# A minibinder against steroid delta-isomerase

Steroid delta-isomerase is a bacterial enzyme that shifts a carbon–carbon double bond within ketosteroids. The site studied here was a face of its β-sheet, with the adjoining loops.

Target sequence: MTPEECAQGQLEAYNAHDTERFCSYFSTDVVVLDGHTGEILFEGMDEFKKRYDERFVHKELHCTLVNRMVQENIVIDQESVVGLDPNEVTHAIAIYHVRDQKIVRVVFY

Starting binder, 64 residues: GAPFESRDFPFAERDRELRRRYQRRIERFLDLLLEHPGEYSAAEVLERLRGYHEELQRELAAAR

Predicted starting complex, target first:
Amino acid sequence: MTPEECAQGQLEAYNAHDTERFCSYFSTDVVVLDGHTGEILFEGMDEFKKRYDERFVHKELHCTLVNRMVQENIVIDQESVVGLDPNEVTHAIAIYHVRDQKIVRVVFY
Amino acid sequence: GAPFESRDFPFAERDRELRRRYQRRIERFLDLLLEHPGEYSAAEVLERLRGYHEELQRELAAAR
């Protein structure tokens, strides 16, 4: 499974609101960071699964991939997300670091 | 298959070296961002990363 396949797989699982499938693309020691502050937002599979399980209760949740750049083990996704807040679109950059066919680090801008 | 010896990969080897060079530049930039949080907006981060990516694609094409 290439880094790009990992990023695509989690995107598809995200849009299917399938927590188990989504989490299967991430390492058990995954770390999620806020790029603007440098702070860890959460880490580890238990907290990861909890956070996304809560997010997937939003039935209108949908992430549209605007653009993707792949550089070896790094995948950079420009995203447009709807369904988190009524009538708002959330724009984000997600930077995925892949190791051993799993995403080990996510940095959001 | 003798016609595809290792020397049949001059573009593949050059491409691999270019990709590695730009990977290091991107990694250094990403490290800089985390060391100096708040200095770049999301748009500026994207623009810089796109710049590296596009420059790599141009060099890959030009190396032929």

The target's strands presented nonpolar Met69, Ile74, Ile76, Ile93, Ile95 and Val107, along with Gln71, Gln78 and Tyr109. One loop carried His36 and Thr37, and another Glu72 and Asn73. The binder laid two helices and their connecting loop across this surface. All structures and binding effects described here were computed, not measured.

## L46F

Leu46, in the binder's second helix, rested against the target's Gln78 and Ile93. The interaction between the target and the L46F variant was predicted to suffer greatly. The variant could not be placed reliably, perhaps because a rigid ring did not fit the space that leucine had filled.

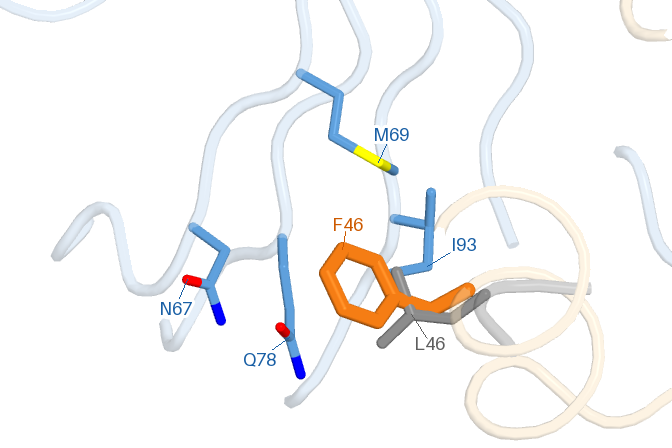
L46F beside the target's Asn67, Met69, Gln78 and Ile93, with the old side chain gray, the new one orange and target residues blue. Here and below, any dashes link polar atoms that lie close in one sampled model; the text follows the consensus of the predictions, so the two can differ.

## E27Q+L56D

Glu27, in the first helix, grazed the target's Asn73 and Ile74, while Leu56, in the second, brushed its Gln71. Together, these changes greatly weakened the predicted interaction and left the binder's position uncertain. Aspartate favors helices far less than leucine and may have unsettled the fold, but neither change was tested alone.

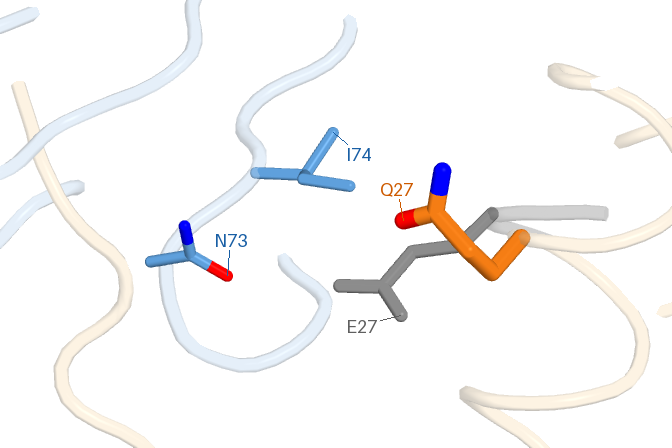
E27Q near the target's Asn73 and Ile74, with the variant laid onto the earlier design's pose.

## R19N+G38H

Arg19, in the first helix, just reached the target's Glu72, and Gly38, in the connecting loop, formed a backbone-to-backbone hydrogen bond with the target's His36. When R19N+G38H was modeled, the complex was strongly destabilized. No dependable arrangement emerged. Histidine may have resisted a backbone shape open to glycine, or the loss of positive charge near Glu72 may have mattered.

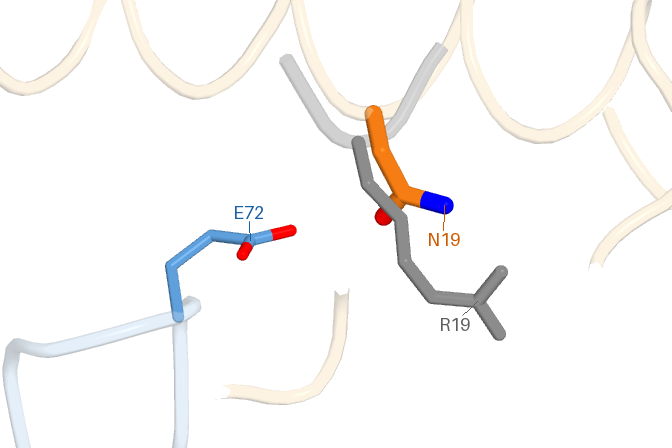
R19N near the target's Glu72, with the variant laid onto the earlier design's pose.

## V45L

Val45, in the second helix, lay against the target's Tyr109. The V45L variant was expected to bind less tightly than the starting design, still the best so far. Its placement was unclear. Leucine is also nonpolar, so its greater length or different branching was the likelier problem.

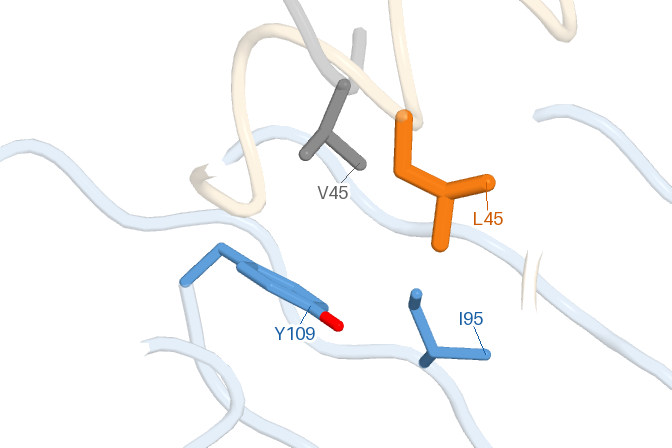
V45L beside the target's Ile95 and Tyr109, with the variant laid onto the earlier design's pose.

## P3S

Pro3, in the loop at the binder's N-terminus, had no lasting contact with the target. The predicted interaction benefited from P3S, and the change was carried forward. Serine made no lasting contact either, so the contacts did not explain the gain.

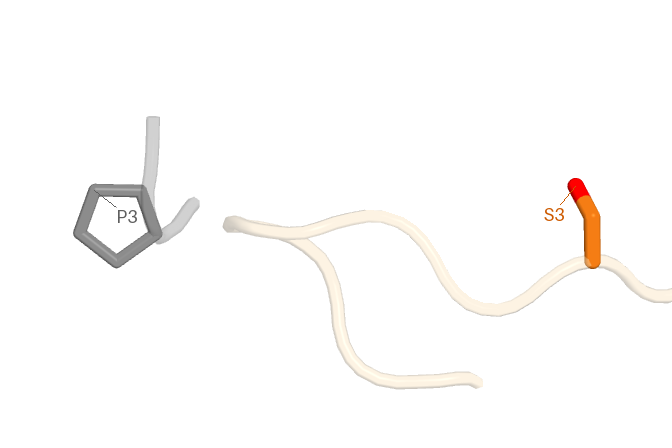
P3S, with the old binder laid onto the new pose and no target residue close enough to draw.

## L33A

Leu33, late in the first helix, leaned on the target's Tyr109. L33A strengthened the predicted interaction and joined P3S in the best design so far. Alanine only skimmed the target's Gly35 and Tyr109, but the binder's neighboring Leu34 gained a contact with the target's Val107. Removing bulk may have let this end of the helix settle against the sheet.

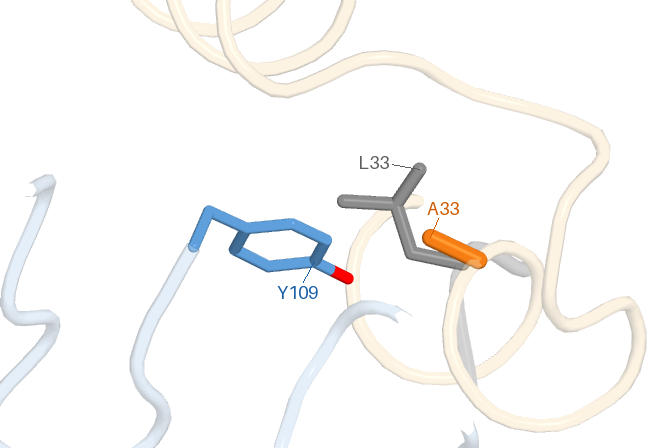
L33A beside the target's Tyr109.

## A42L

Ala42, early in the second helix, also sat against the target's Tyr109. When A42L was modeled, the complex was severely destabilized. The binder found no well-defined position, which suggested that the helix passed too close to the target here to admit three more carbons.

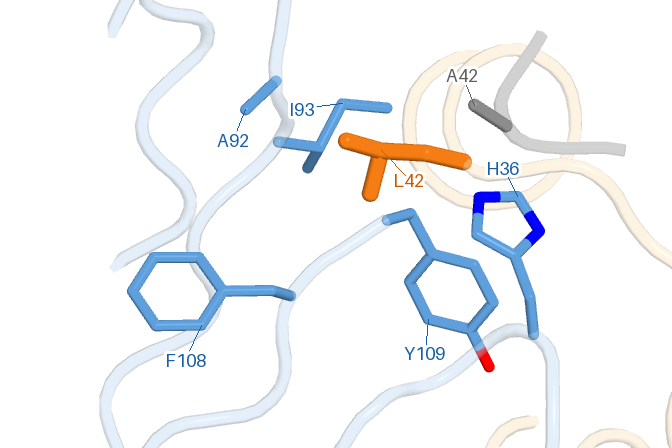
A42L among the target's His36, Ala92, Ile93, Phe108 and Tyr109, with the variant laid onto the earlier design's pose.

## H53P

His53, farther along the second helix, contacted the target's Met69. The H53P variant was expected to bind much less tightly than the best design so far. Proline lost Met69 and made only glancing contact with the target's Gln71. Lacking a backbone NH, it probably also distorted the helix.

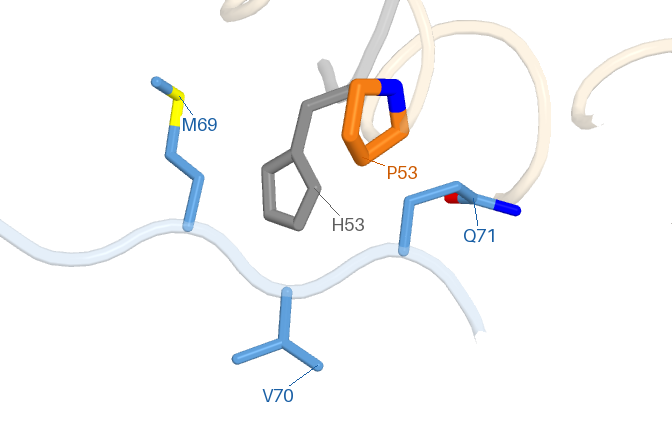
H53P near the target's Met69, Val70 and Gln71.

## R19H

In the best design so far, the binder's Arg19 rested against the target's Glu72. The interaction with the R19H variant was predicted to suffer. Histidine kept that contact and even added hydrogen bonds to the target's Gln71, one involving backbone. These may not have compensated for replacing a positive side chain with a mostly neutral one beside a carboxylate.

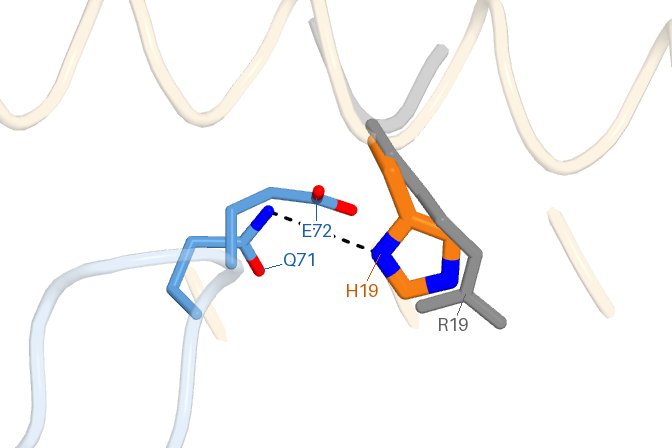
R19H beside the target's Gln71 and Glu72.

## Q23R+I26T

In the first helix, Gln23 lay against the target's Gln71 and Glu72 and hydrogen-bonded to its Asn73, while Ile26 touched Gln71. The pair of changes greatly strengthened the predicted interaction, and both were carried forward.

Arg23 gave up the Asn73 hydrogen bond but formed a salt bridge with Glu72 and touched Gln71 and Ile74. Thr26 kept Gln71 and also reached Ile74. Charge pairing and a closer fit of the smaller threonine were both plausible contributions, though neither change was tested separately.

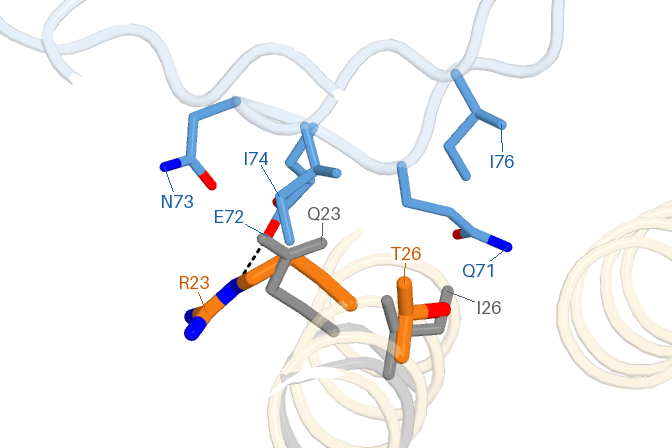
Q23R+I26T beside the target's Gln71, Glu72, Asn73, Ile74 and Ile76.

## R50Q

Arg50, in the second helix, lay along the target's Met69. When R50Q was modeled, the complex was essentially unaffected, and arginine was retained. Glutamine preserved the contact, suggesting that the methylene groups common to both side chains mattered more than the charge.

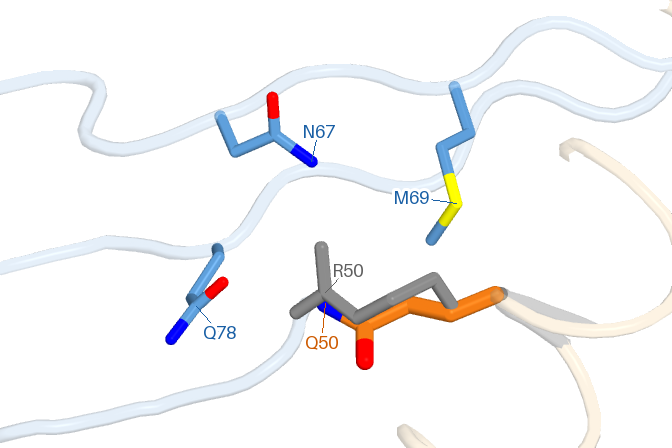
R50Q near the target's Asn67, Met69 and Gln78.

## T26L

The binder's Thr26 touched the target's Gln71 and Ile74. The T26L variant was expected to bind less tightly than the best design so far. Leucine kept both contacts and added the target's Ile76, while the binder's Arg23 gained a backbone hydrogen bond to Gln71. These added contacts did not explain the loss, though the larger side chain may have seated the helix less well.

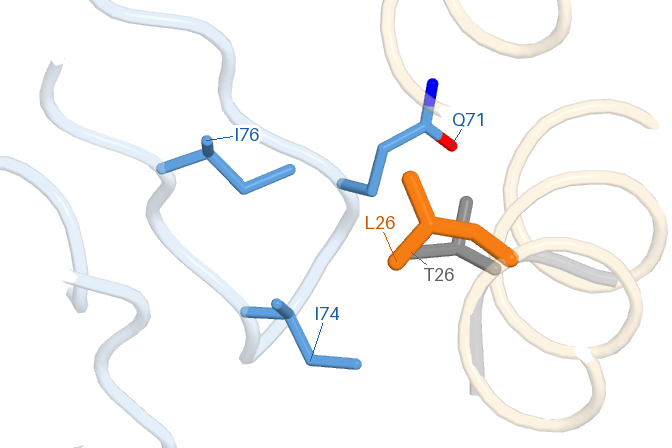
T26L beside the target's Gln71, Ile74 and Ile76.

## T26W+L30F

Thr26 met the target's Gln71 and Ile74, and Leu30, one helical turn later, nestled against its Ile74 and Ile95. The interaction with the T26W+L30F variant was predicted to suffer badly. No trustworthy placement was found. Two aromatic rings on one helical face probably crowded the sheet, although this variant could not apportion the loss.

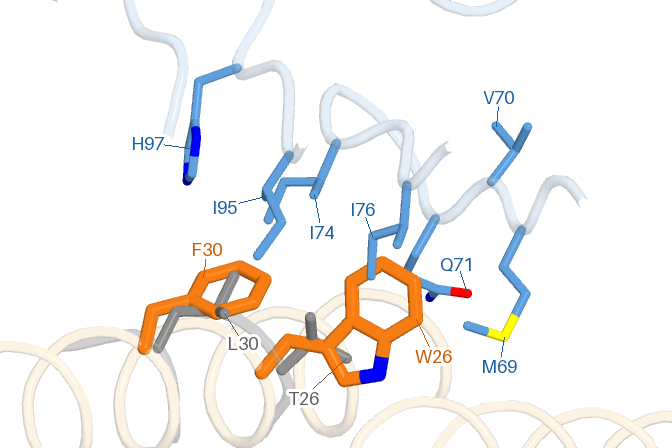
T26W+L30F among the target's Met69, Val70, Gln71, Ile74, Ile76, Ile95 and His97.

## T26D+A42E

This variant altered both helices, at Thr26 beside the target's Gln71 and Ile74, and at Ala42 against its Tyr109. The changes sharply weakened the predicted interaction and left the docking unresolved. Either carboxylate could have been costly to shield from water, and glutamate also added bulk where leucine had fared poorly.

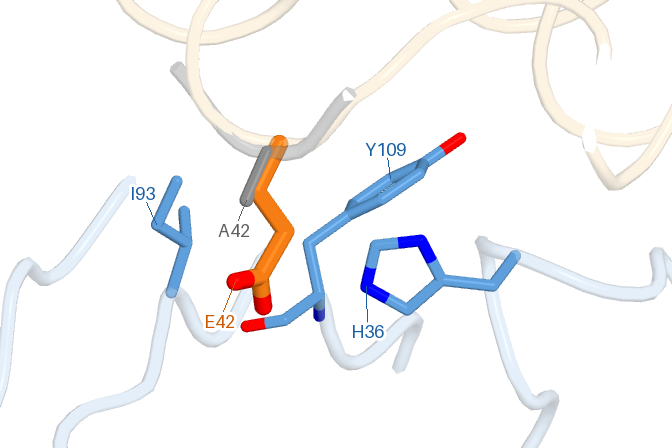
A42E near the target's His36, Ile93 and Tyr109, with the variant laid onto the earlier design's pose.

## L30F

Here the binder's Leu30, against the target's Ile74 and Ile95, was changed alone. When L30F was modeled, the complex was strongly destabilized, with no reliable placement. Phenylalanine thus sufficed for a large loss without Trp26, probably because its flat ring fitted the two isoleucines poorly.

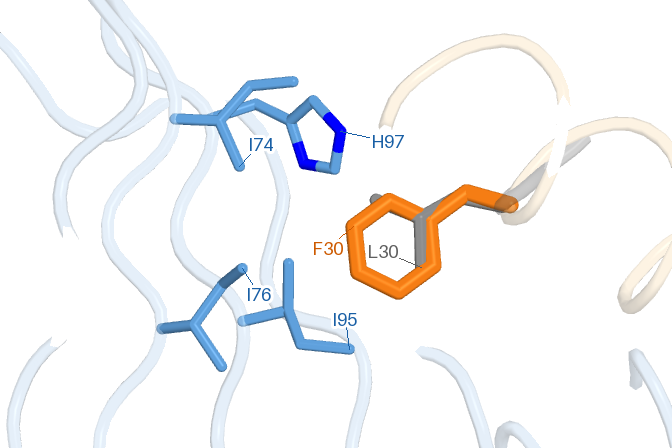
L30F among the target's Ile74, Ile76, Ile95 and His97.

## R20A

Arg20, in the first helix, made only marginal contact with the target's Glu72. The R20A variant was expected to bind about as well as the best design so far, and was not adopted. Alanine remained marginally in contact, so this arginine apparently contributed little despite the nearby negative charge.

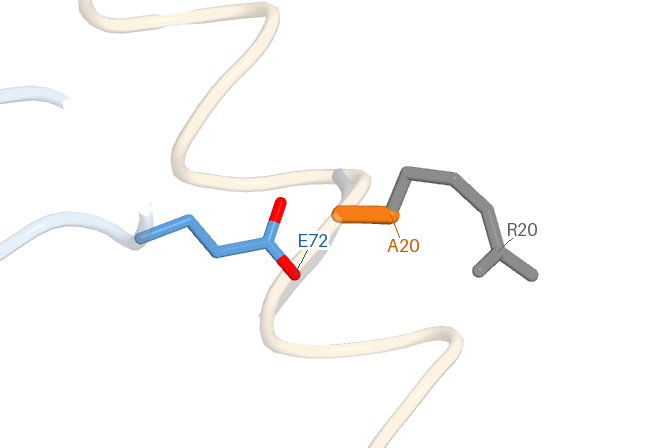
R20A near the target's Glu72.

## S6V

Ser6, in the binder's N-terminal loop, had no persistent target contact. The predicted interaction was essentially unaffected by S6V, and serine stayed. Valine likewise made no persistent contact, consistent with a position outside the interface.

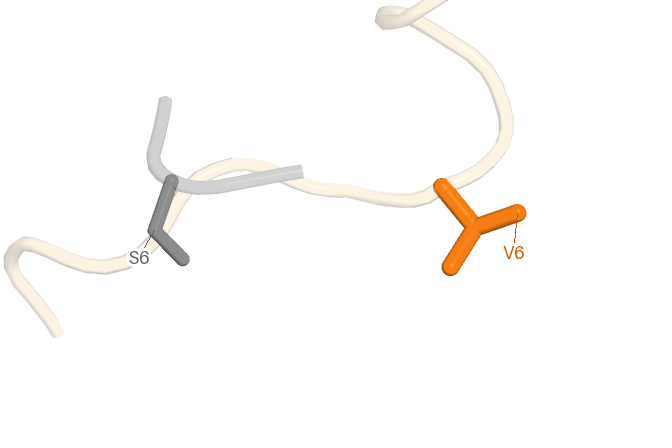
S6V, with the old binder laid onto the new pose and no target residue close enough to draw.

## What this target wants from a binder

The best design overall combined P3S, Q23R, I26T and L33A. It was predicted to bind far better than the starting design, and its interface was modeled with confidence.

Final sequence: GASFESRDFPFAERDRELRRRYRRRTERFLDLALEHPGEYSAAEVLERLRGYHEELQRELAAAR

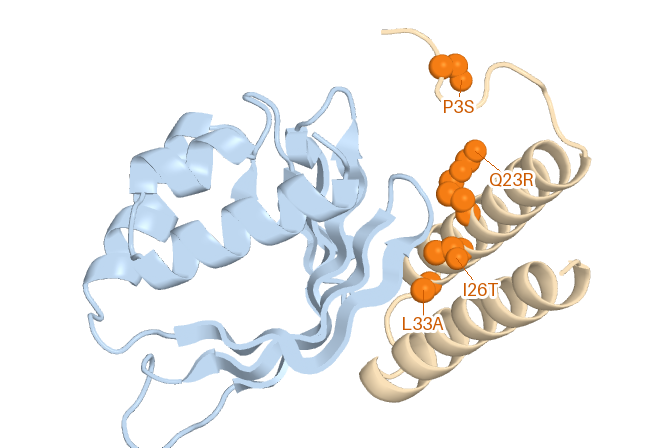
The final complex, with the target pale blue, the binder pale orange and side chains that differ from the start shown as orange spheres.

The predictions favored closely fitted aliphatic side chains over the sheet: the binder's Leu30 on the target's Ile74 and Ile95, Leu46 on Ile93, and Ala42 and Val45 on Tyr109. Leu34 on Val107 and Leu49 on Ile76 extended this surface, though neither was varied. Alanine was preferred to leucine at binder position 33, and threonine to leucine at 26.

At the target's Glu72, the predictions favored arginine at binder position 19 and a salt-bridging Arg23, introduced together with Thr26, while Arg20 was dispensable. The target's Met69 accepted arginine or glutamine at binder position 50, alongside His53. In the binder's loop, Pro37 met the target's Thr37, and Gly38 kept its backbone hydrogen bond to the target's His36.

The predictions disfavored aromatic rings at binder positions 30 and 46, leucine at 42 and 45, proline at 53, and the paired acidic changes at 26 and 42. Across this sheet, shape and charge appeared to matter more than added bulk or extra contacts.